The target is an LRAT domain-containing protein from the fish group Percomorphaceae, and the sequence shown may be just one domain of it. Its binding site is made mostly of loops, which mix hydrophobic and aromatic side chains with glycines, serines and acidic residues.

Target sequence: HADLSRPELTDLYNSRVMSAEKMTRRMGSSSSGSGIFSHSGVRLTLEDGSQWLVHKGDGYGDTSETVATRASGMSSDWKVTQTKDIHGSQRVADYVRAGGSDYNLITDNCHHASGRMMKLGG

The binder is a helical minibinder of 85 residues that faces the site with helices 3 and 5.

Starting sequence: ETILQILYKQIKKEPSAKLLRKGLREVVKNIYSKNKKIKLEAKKLLEIILEVLIKQPKKYAPHFSKKDHKIMQKQFKFAMREISQ

The two are predicted to dock like this:
Amino acid sequence: HADLSRPELTDLYNSRVMSAEKMTRRMGSSSSGSGIFSHSGVRLTLEDGSQWLVHKGDGYGDTSETVATRASGMSSDWKVTQTKDIHGSQRVADYVRAGGSDYNLITDNCHHASGRMMKLGG
Amino acid sequence: ETILQILYKQIKKEPSAKLLRKGLREVVKNIYSKNKKIKLEAKKLLEIILEVLIKQPKKYAPHFSKKDHKIMQKQFKFAMREISQ
């Protein structure tokens, strides 16, 4: 849970993004966890060097909103699967908006959201 | 060869709405099994059902009720949380 004040959250969302990394974490003990039994999001590196994970909910659909959380809280289970240089052309808010506020396992899950996010900056 | 394996192969070869619905019912029957092989087979069947639905949602999703979608999400959540089991 982020402990940001409203002005701090506004400052975060207005921050320029230098790079975006698609992150994927296997869920459960299955050896096939690279498919739909996984969670994904985008780790952003901002101009000030800080890193934030932007992802849709908890990966289970219990929450539907796209949120930004500090990357320092990510476990070692997360792996980088794609990297994209953004060079300040996007703001954090653009990624939160691309992730959306609704969840549907079939049409709008965490992988749909991270896929939309990785299209930014092009 | 189990019914789970048979349905998996049939759906992989030539999916249809009827096969997907039958598959979902077999997942529900088996995914909580104490038998590790049966549980794994049910999880694989759920995976291919969802893969088909995600790839062609307009074709197959209308054949599933709101209750079916809730069932799918419940089973997906269970399969995702297997670390604790």
């Amino acid at each position: 849970h982020a402990d940001l004040s409203r002005p701090e959250l506004t400052d975060l969302y207005n921050s320029r993004v230098m790079s975006a990394e698609k992150m994927t974490r296997r869920m459960g003990s299955s050896s096939s966890g690279s498919g739909i039994f996984s969670h994904s999001g985008v780790r952003l590196t901002l101009e000030d060097g800080s890193q934030w994970l932007v992802h849709k909910g908890d990966g289970y659909g219990d929450t539907s909103e796209t949120v930004a959380t500090r990357a320092s809280g990510m476990s070692s289970d997360w792996k980088v699967t794609q990297t994209k240089d953004i060079h300040g052309s996007q703001r954090v808010a653009d990624y939160v908006r691309a992730g959306g506020s609704d969840y549907n396992l079939i049409t709008d899950n965490c992988h749909h959201a991270s896929g939309r996010m990785m299209k930014l900056g092009g | 060869e189990t019914i789970l394996q048979i349905l998996y192969k049939q759906i992989k070869k030539e999916p249809s709405a009827k096969l997907l619905r039958k598959g979902l019912r077999e997942v529900v029957k088996n995914i909580y099994s104490k038998n590790k092989k049966i549980k794994l087979e049910a999880k694989k069947l759920l995976e291919i059902i969802l893969e088909v639905l995600i790839k062609q949602p307009k074709k197959y999703a209308p054949h599933f009720s709101k209750k079916d979608h809730k069932i799918m999400q419940k089973q997906f959540k269970f399969a995702m949380r297997e670390i604790s089991q």

All structures and outcomes here come from a model's predictions, and none was measured at the bench. Each round makes one change to the parent sequence, the best design up to that point.

## Round 1: Leu46→Gln

Leu46, in binder helix 3, rests against target Phe37. What happens when it becomes a polar glutamine?

Result: The variant scores far below the parent sequence, and the model cannot place it on the target with confidence. An amide is probably a poor substitute for leucine's hydrocarbon beside an aromatic ring.

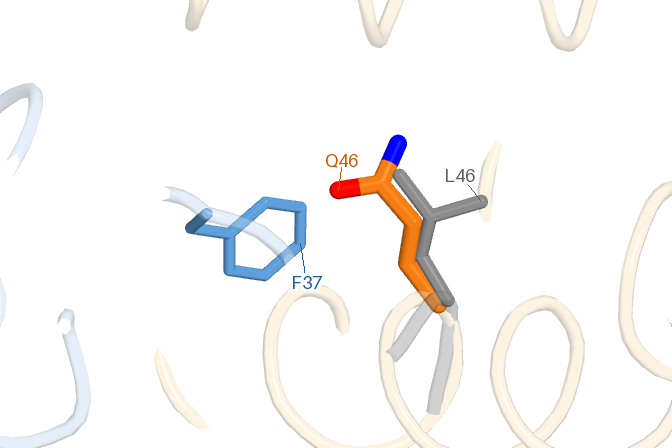
Leu46→Gln near target Phe37, laid onto the parent's pose, with the old side chain gray, the new one orange and the target blue. Here and below, any dashes link polar atoms that lie close in one sampled model; the discussion ignores those that don't recur across predictions.

## Round 2: Lys77→Tyr

In binder helix 5, Lys77 lies against target Tyr60 and forms a salt bridge with target Asp62. Can tyrosine take its place?

Result: The change is predicted to be severely damaging, and no reliable binding arrangement emerges. Tyrosine has no positive charge to pair with the aspartate, which likely accounts for part of the loss.

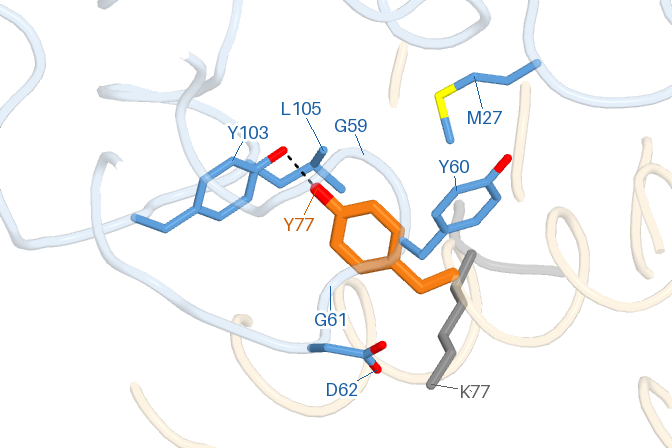
Lys77→Tyr, with target residues including Tyr60, Gly61 and Asp62.

## Round 3: Ile54→Val

Binder Ile54, in helix 3, touches target Ile106. Does trimming it by one carbon to valine matter?

Result: The change is predicted to be tolerated, with no clear gain, so the parent sequence stays. Valine still reaches target Ile106, and binder Glu51 picks up a contact with target Ile36. A smaller branched side chain seems sufficient here.

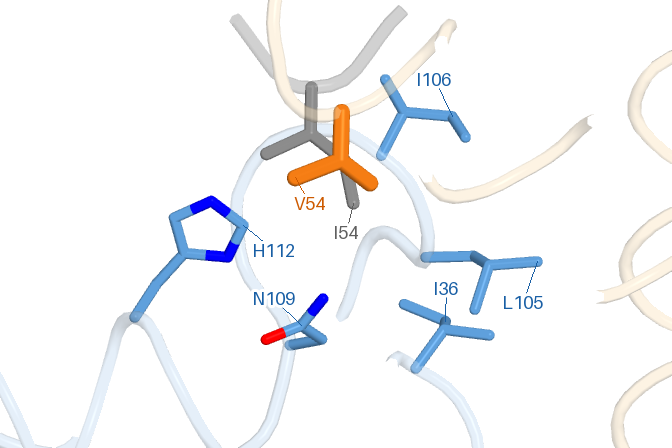
Ile54→Val, with target residues including Ile36, Leu105 and Ile106.

## Round 4: Arg81→Phe

Arg81, in binder helix 5, has no steady partner on the target in this parent sequence. What does phenylalanine do there?

Result: The two designs score about level, and arginine is retained. The ring only grazes target Tyr60, while binder Ile54 gains a contact with target Ile36. Apparently neither adds enough to matter.

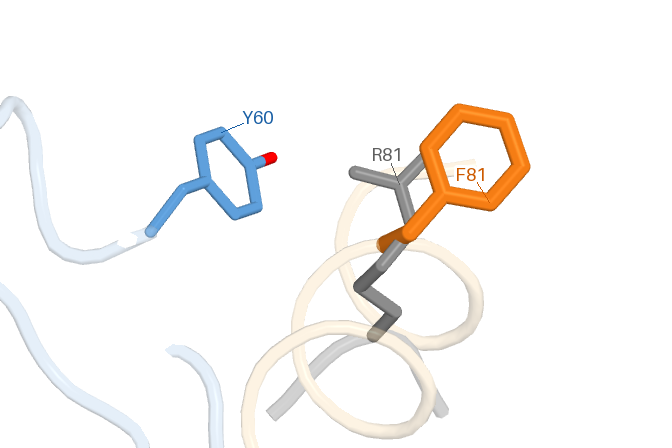
Arg81→Phe beside target Tyr60.

## Round 5: Phe76→Asn

Binder Phe76, in helix 5, sits against a hydrophobic cluster of target Ile36, Phe37 and Leu105. How does a small, polar asparagine fare?

Result: By the model, this variant is less likely to bind, and its position on the target is uncertain. Removing the ring probably leaves the cluster poorly covered.

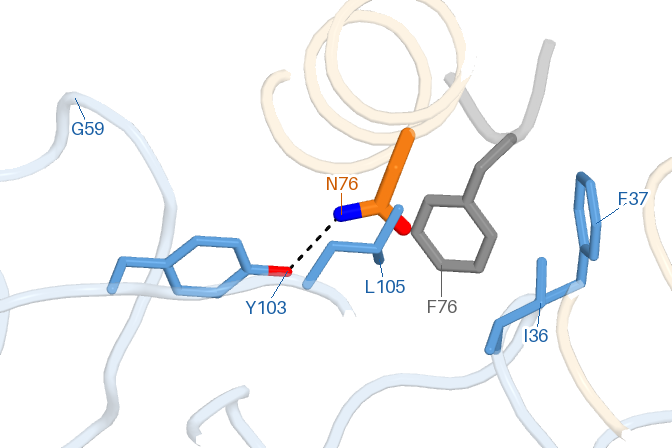
Phe76→Asn, with target residues including Ile36, Phe37 and Leu105.

## Round 6: Tyr60→Phe

The binder's own Tyr60, in helix 4, makes no consistent contact with the target. Does removing its hydroxyl have an effect?

Result: Predicted binding is essentially unchanged, and the change is not carried forward. Phenylalanine also finds no steady partner, as might be expected away from the interface. Binder Ile83 loses touch with target Gly28 at no evident cost.

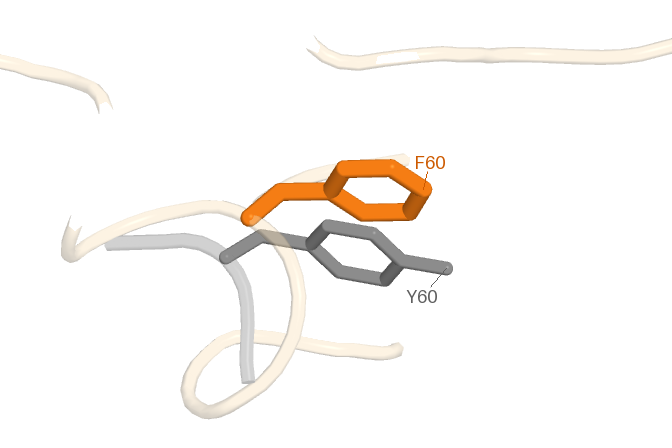
Binder Tyr60→Phe, with no target residue near enough to be drawn.

## Round 7: Gln73→Trp

Gln73, in binder helix 5, hydrogen-bonds to the backbone of target Tyr60 and leans on target Tyr103. What follows from putting tryptophan here?

Result: The design falls far below the parent sequence, with no dependable model of the complex. The large, rigid ring may fit poorly against the loop, and it is unlikely to reproduce glutamine's hydrogen bond.

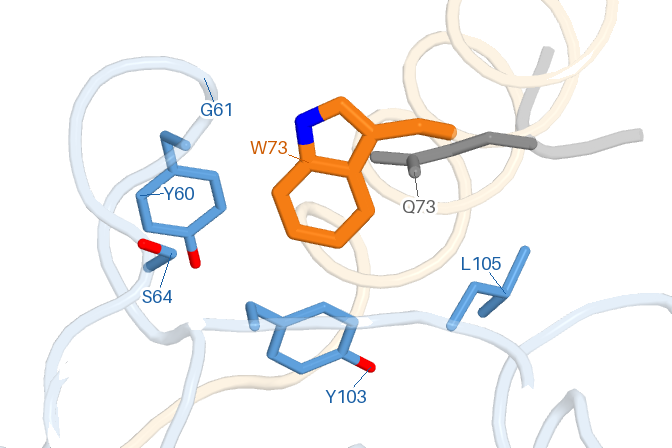
Gln73→Trp, with target residues including Tyr60, Gly61 and Tyr103.

## Round 8: Gln73→Ser

Serine is polar like glutamine, but much shorter. Can it stand in for binder Gln73 against target Tyr103 and the backbone of target Tyr60?

Result: The change is predicted to be damaging, and the model again settles on no clear placement. Together with tryptophan, this suggests that the position needs a slim polar side chain long enough to reach the target backbone.

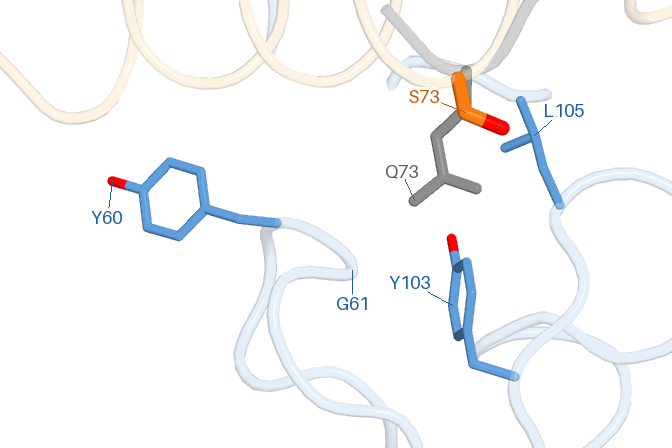
Gln73→Ser, with target Tyr60, Gly61, Tyr103 and Leu105.

## Round 9: Met72→Gly

Binder Met72, in helix 5, only brushes target Leu105. What if glycine removes the side chain altogether?

Result: The model rates the variant much less likely to bind and gives no trustworthy pose. So light a contact hardly explains the drop. Glycine's flexibility may destabilize the helix, or methionine may support the binder's own packing.

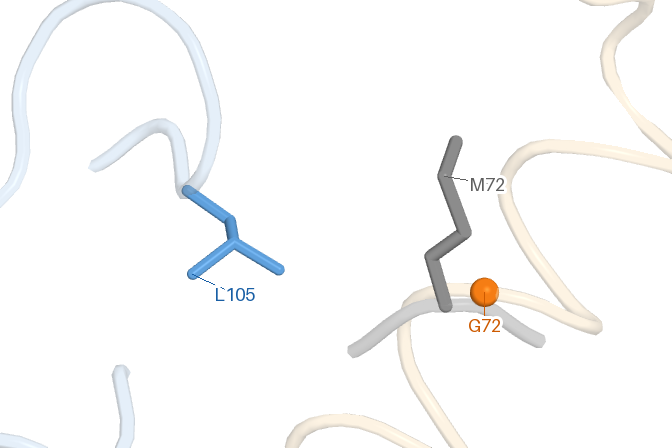
Met72→Gly near target Leu105, laid onto the parent's pose.

## Round 10: Glu47→Leu

Although charged, Glu47 in binder helix 3 lies against target Ile36 and Phe37. How does a hydrophobic leucine compare?

Result: Leucine scores below glutamate, and the binding geometry becomes uncertain. The hydrophobic contacts do not explain this. Glutamate may offer its carbon stem to those residues while its tip faces water or nearby target serines, a double role leucine cannot play.

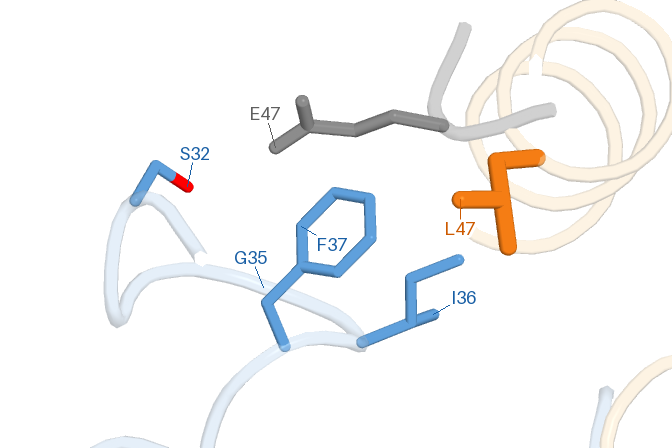
Glu47→Leu, with target Ser32, Gly35, Ile36 and Phe37.

## Round 11: Phe76→Tyr

The ring of binder Phe76 contacts target Ile36, Phe37 and Leu105. What comes of adding a hydroxyl to make tyrosine?

Result: The change is predicted to be advantageous, and Tyr76 enters the parent sequence. The ring keeps those contacts, and the residue now hydrogen-bonds to the backbone of target Ile36 and Ser38. The gain likely comes from adding polar anchoring without giving up hydrophobic packing.

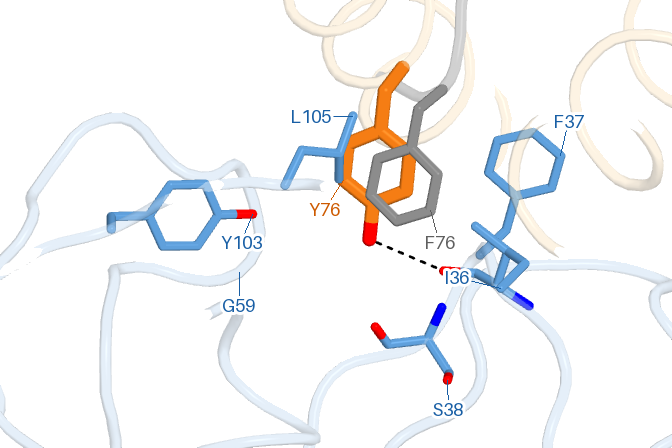
Phe76→Tyr, with target residues including Ile36, Phe37, Ser38 and Leu105.

## Round 12: Met80→Glu

Met80, in binder helix 5, nestles among target Met27, Phe37, Ser38 and Tyr60. Can glutamate, similar in length but charged, fill that space?

Result: This variant scores far below the new parent sequence. Glutamate still touches target Met27, Phe37 and Tyr60 but no longer Ser38, and binder Ile83 loses contact with target Met27. Stripping water from a carboxylate in these largely nonpolar surroundings is probably costly.

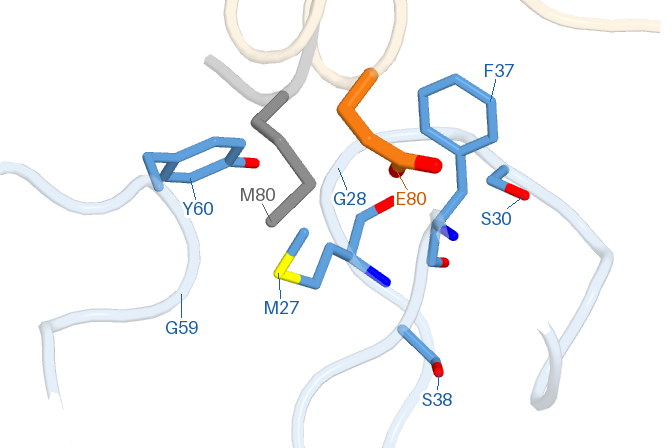
Met80→Glu, with target residues including Met27, Phe37, Ser38 and Tyr60.

## Round 13: Ile54→Met

Binder Ile54 meets the target at Ile106. What does the longer, unbranched methionine do in its place?

Result: Binding is less likely, by the model, even though methionine reaches target Ile36 and Leu105 as well as Ile106. The wider contact does not explain the decline. Since valine is tolerated, a compact, branched shape may suit this spot better than a flexible chain.

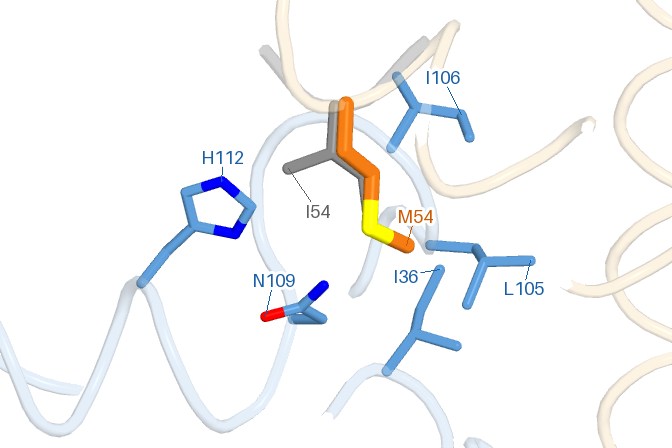
Ile54→Met, with target residues including Ile36, Leu105 and Ile106.

## Round 14: Ile83→Leu

Near the end of binder helix 5, Ile83 touches target Met27, Gly28 and Phe37. Leucine has the same atoms but branches one carbon farther out. Does that difference count?

Result: The variant scores far above the parent sequence, and Leu83 is carried forward alongside Tyr76. Its side chain lies against target Met27 and Phe37, while its backbone forms a hydrogen bond with the backbone of target Gly28. Moving the branch outward may let the two main chains meet at a better distance and angle.

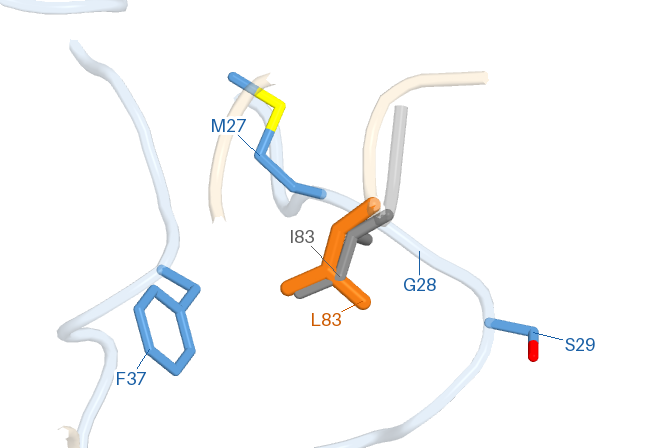
Ile83→Leu, with target Met27, Gly28, Ser29 and Phe37.

## Round 15: Met80→Leu

In the current parent sequence, binder Met80 contacts target Met27, Phe37 and Tyr60. Is leucine, also hydrophobic, interchangeable with it?

Result: The swap is predicted to be highly damaging. Leucine touches the same residues, although binder Glu47 loses its contact with target Ser34. These contacts do little to explain so large a fall. Methionine's slender chain may fit between the rings in a way that a branched one cannot.

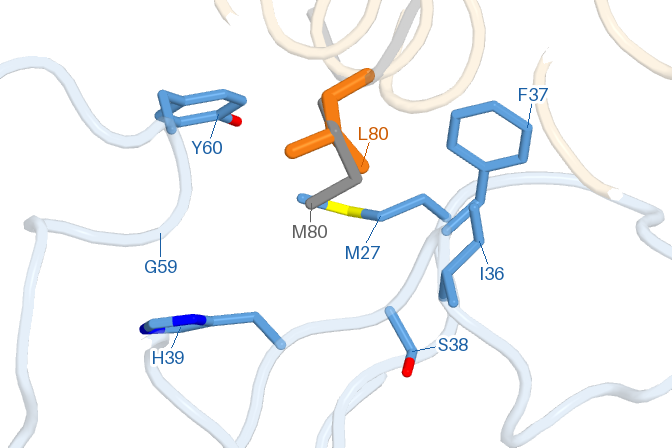
Met80→Leu, with target residues including Met27, Phe37 and Tyr60.

## Round 16: Leu83→Tyr

Binder Leu83 combines contacts to target Met27 and Phe37 with a backbone hydrogen bond to target Gly28. How does a larger, aromatic tyrosine perform?

Result: Tyrosine scores below leucine. The side-chain contacts persist and binder Glu51 gains one with target Ser34, but the backbone bond disappears. Isoleucine also lacks that bond, which supports the idea that leucine's shape lets the backbones pair.

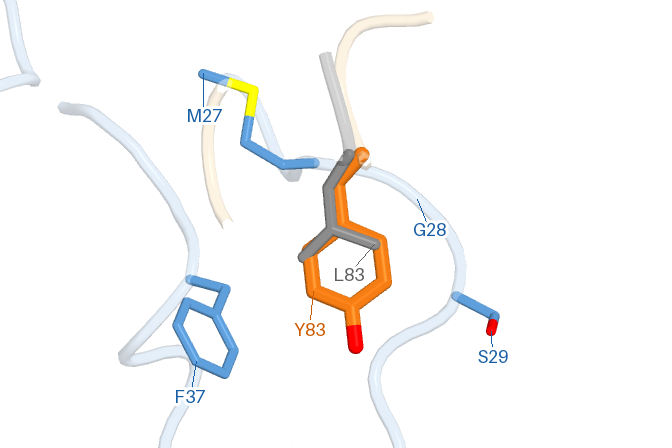
Leu83→Tyr, with target Met27, Gly28, Ser29 and Phe37.

## Round 17: Arg81→Lys

Binder Arg81 now rests on target Tyr60 and forms a salt bridge with target Asp62. Does lysine, with the same charge, serve equally?

Result: The lysine variant is less likely to bind, according to the model. It keeps the tyrosine contact but loses the salt bridge, perhaps because it lacks arginine's reach and broad charged tip. The tolerance of phenylalanine in round 4 fits this reading, since that parent has no steady bridge here to lose.

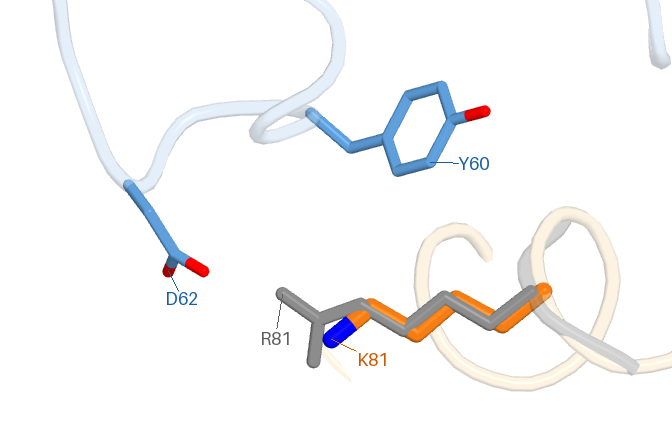
Arg81→Lys beside target Tyr60 and Asp62.

## Round 18: Lys77→Leu

Binder Lys77 runs along target Tyr60, Gly61 and Asp62, pairing its charge with the aspartate. What is the effect of a neutral leucine?

Result: The prediction is that the change is damaging. Leucine retains only the contact with target Tyr60. Both uncharged replacements tried here fall short of lysine, pointing to the salt bridge as its likely contribution.

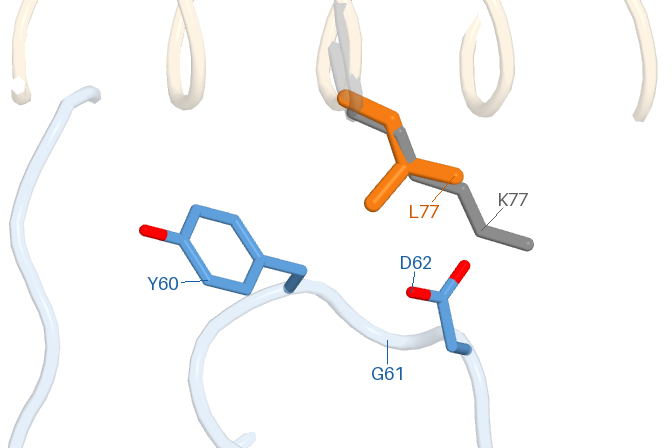
Lys77→Leu, with target Tyr60, Gly61 and Asp62.

## Round 19: Glu51→Tyr

Glu51, in binder helix 3, touches target Ile36. What happens when tyrosine replaces the acid?

Result: The design scores above the parent sequence, and Tyr51 is kept. It contacts target Ser34 as well as Ile36. A broad, uncharged ring probably covers this stretch of loop better than glutamate does.

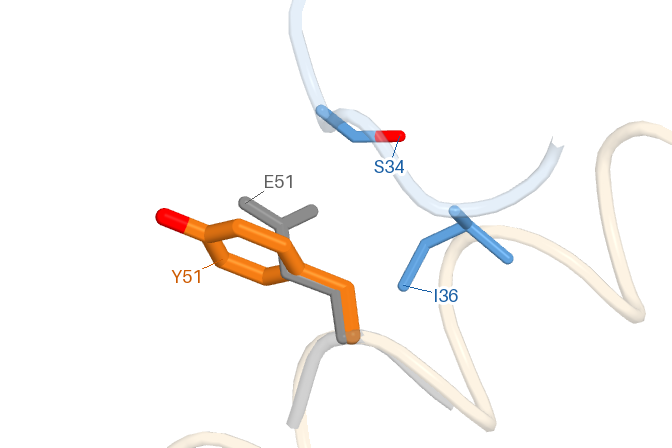
Glu51→Tyr beside target Ser34 and Ile36.

## The final design

The best design of the series carries Glu51→Tyr, Phe76→Tyr and Ile83→Leu. It scores far above the starting sequence, and its interface is predicted with confidence.

Final sequence: ETILQILYKQIKKEPSAKLLRKGLREVVKNIYSKNKKIKLEAKKLLEIILYVLIKQPKKYAPHFSKKDHKIMQKQYKFAMRELSQ

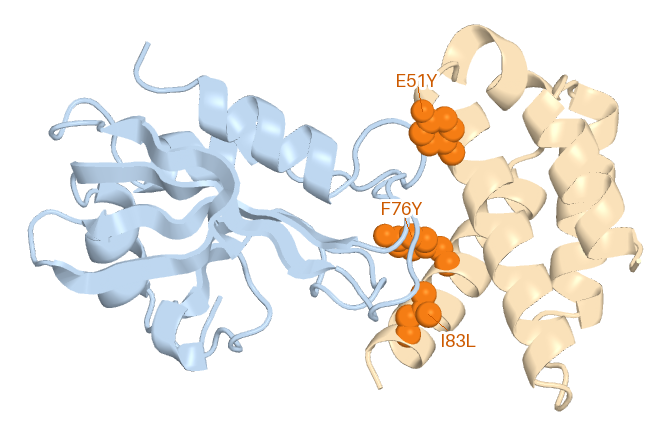
The whole final complex, with the target pale blue, the binder pale orange and the side chains that differ from the start as orange spheres.

## What this target wants from a binder

The predictions favor a closely fitted hydrophobic center over target Met27, Ile36, Phe37 and Leu105. On binder helix 5, that means tyrosine at 76 for both packing and hydrogen bonding, flexible methionine at 80, and leucine at 83, where the backbone bonds to target Gly28.

Toward the target loop from Asp58 to Thr63, the model prefers long polar side chains. In the final complex, binder Gln73 bonds to the backbone of target Gly61, binder Lys77 pairs with target Asp62, and binder Arg81 bridges to target Asp58 and Asp62.

On binder helix 3, the favored residues are leucine at 46, tyrosine at 51, and isoleucine or valine at 54, along with glutamate at 47, which hydrogen-bonds to target Ser32 and Ser34 in the final design. Binder Leu50, Leu53, Ala79 and Ser84 also touch the target but are untested.

In the binder, the predictions argue against an amide at 46 or 76, an acid or a branched chain at 80, glycine at 72, and loss of charge at 47 or 77. Even conservative changes can score lower, so a side chain's shape and reach deserve as much attention as its chemical class.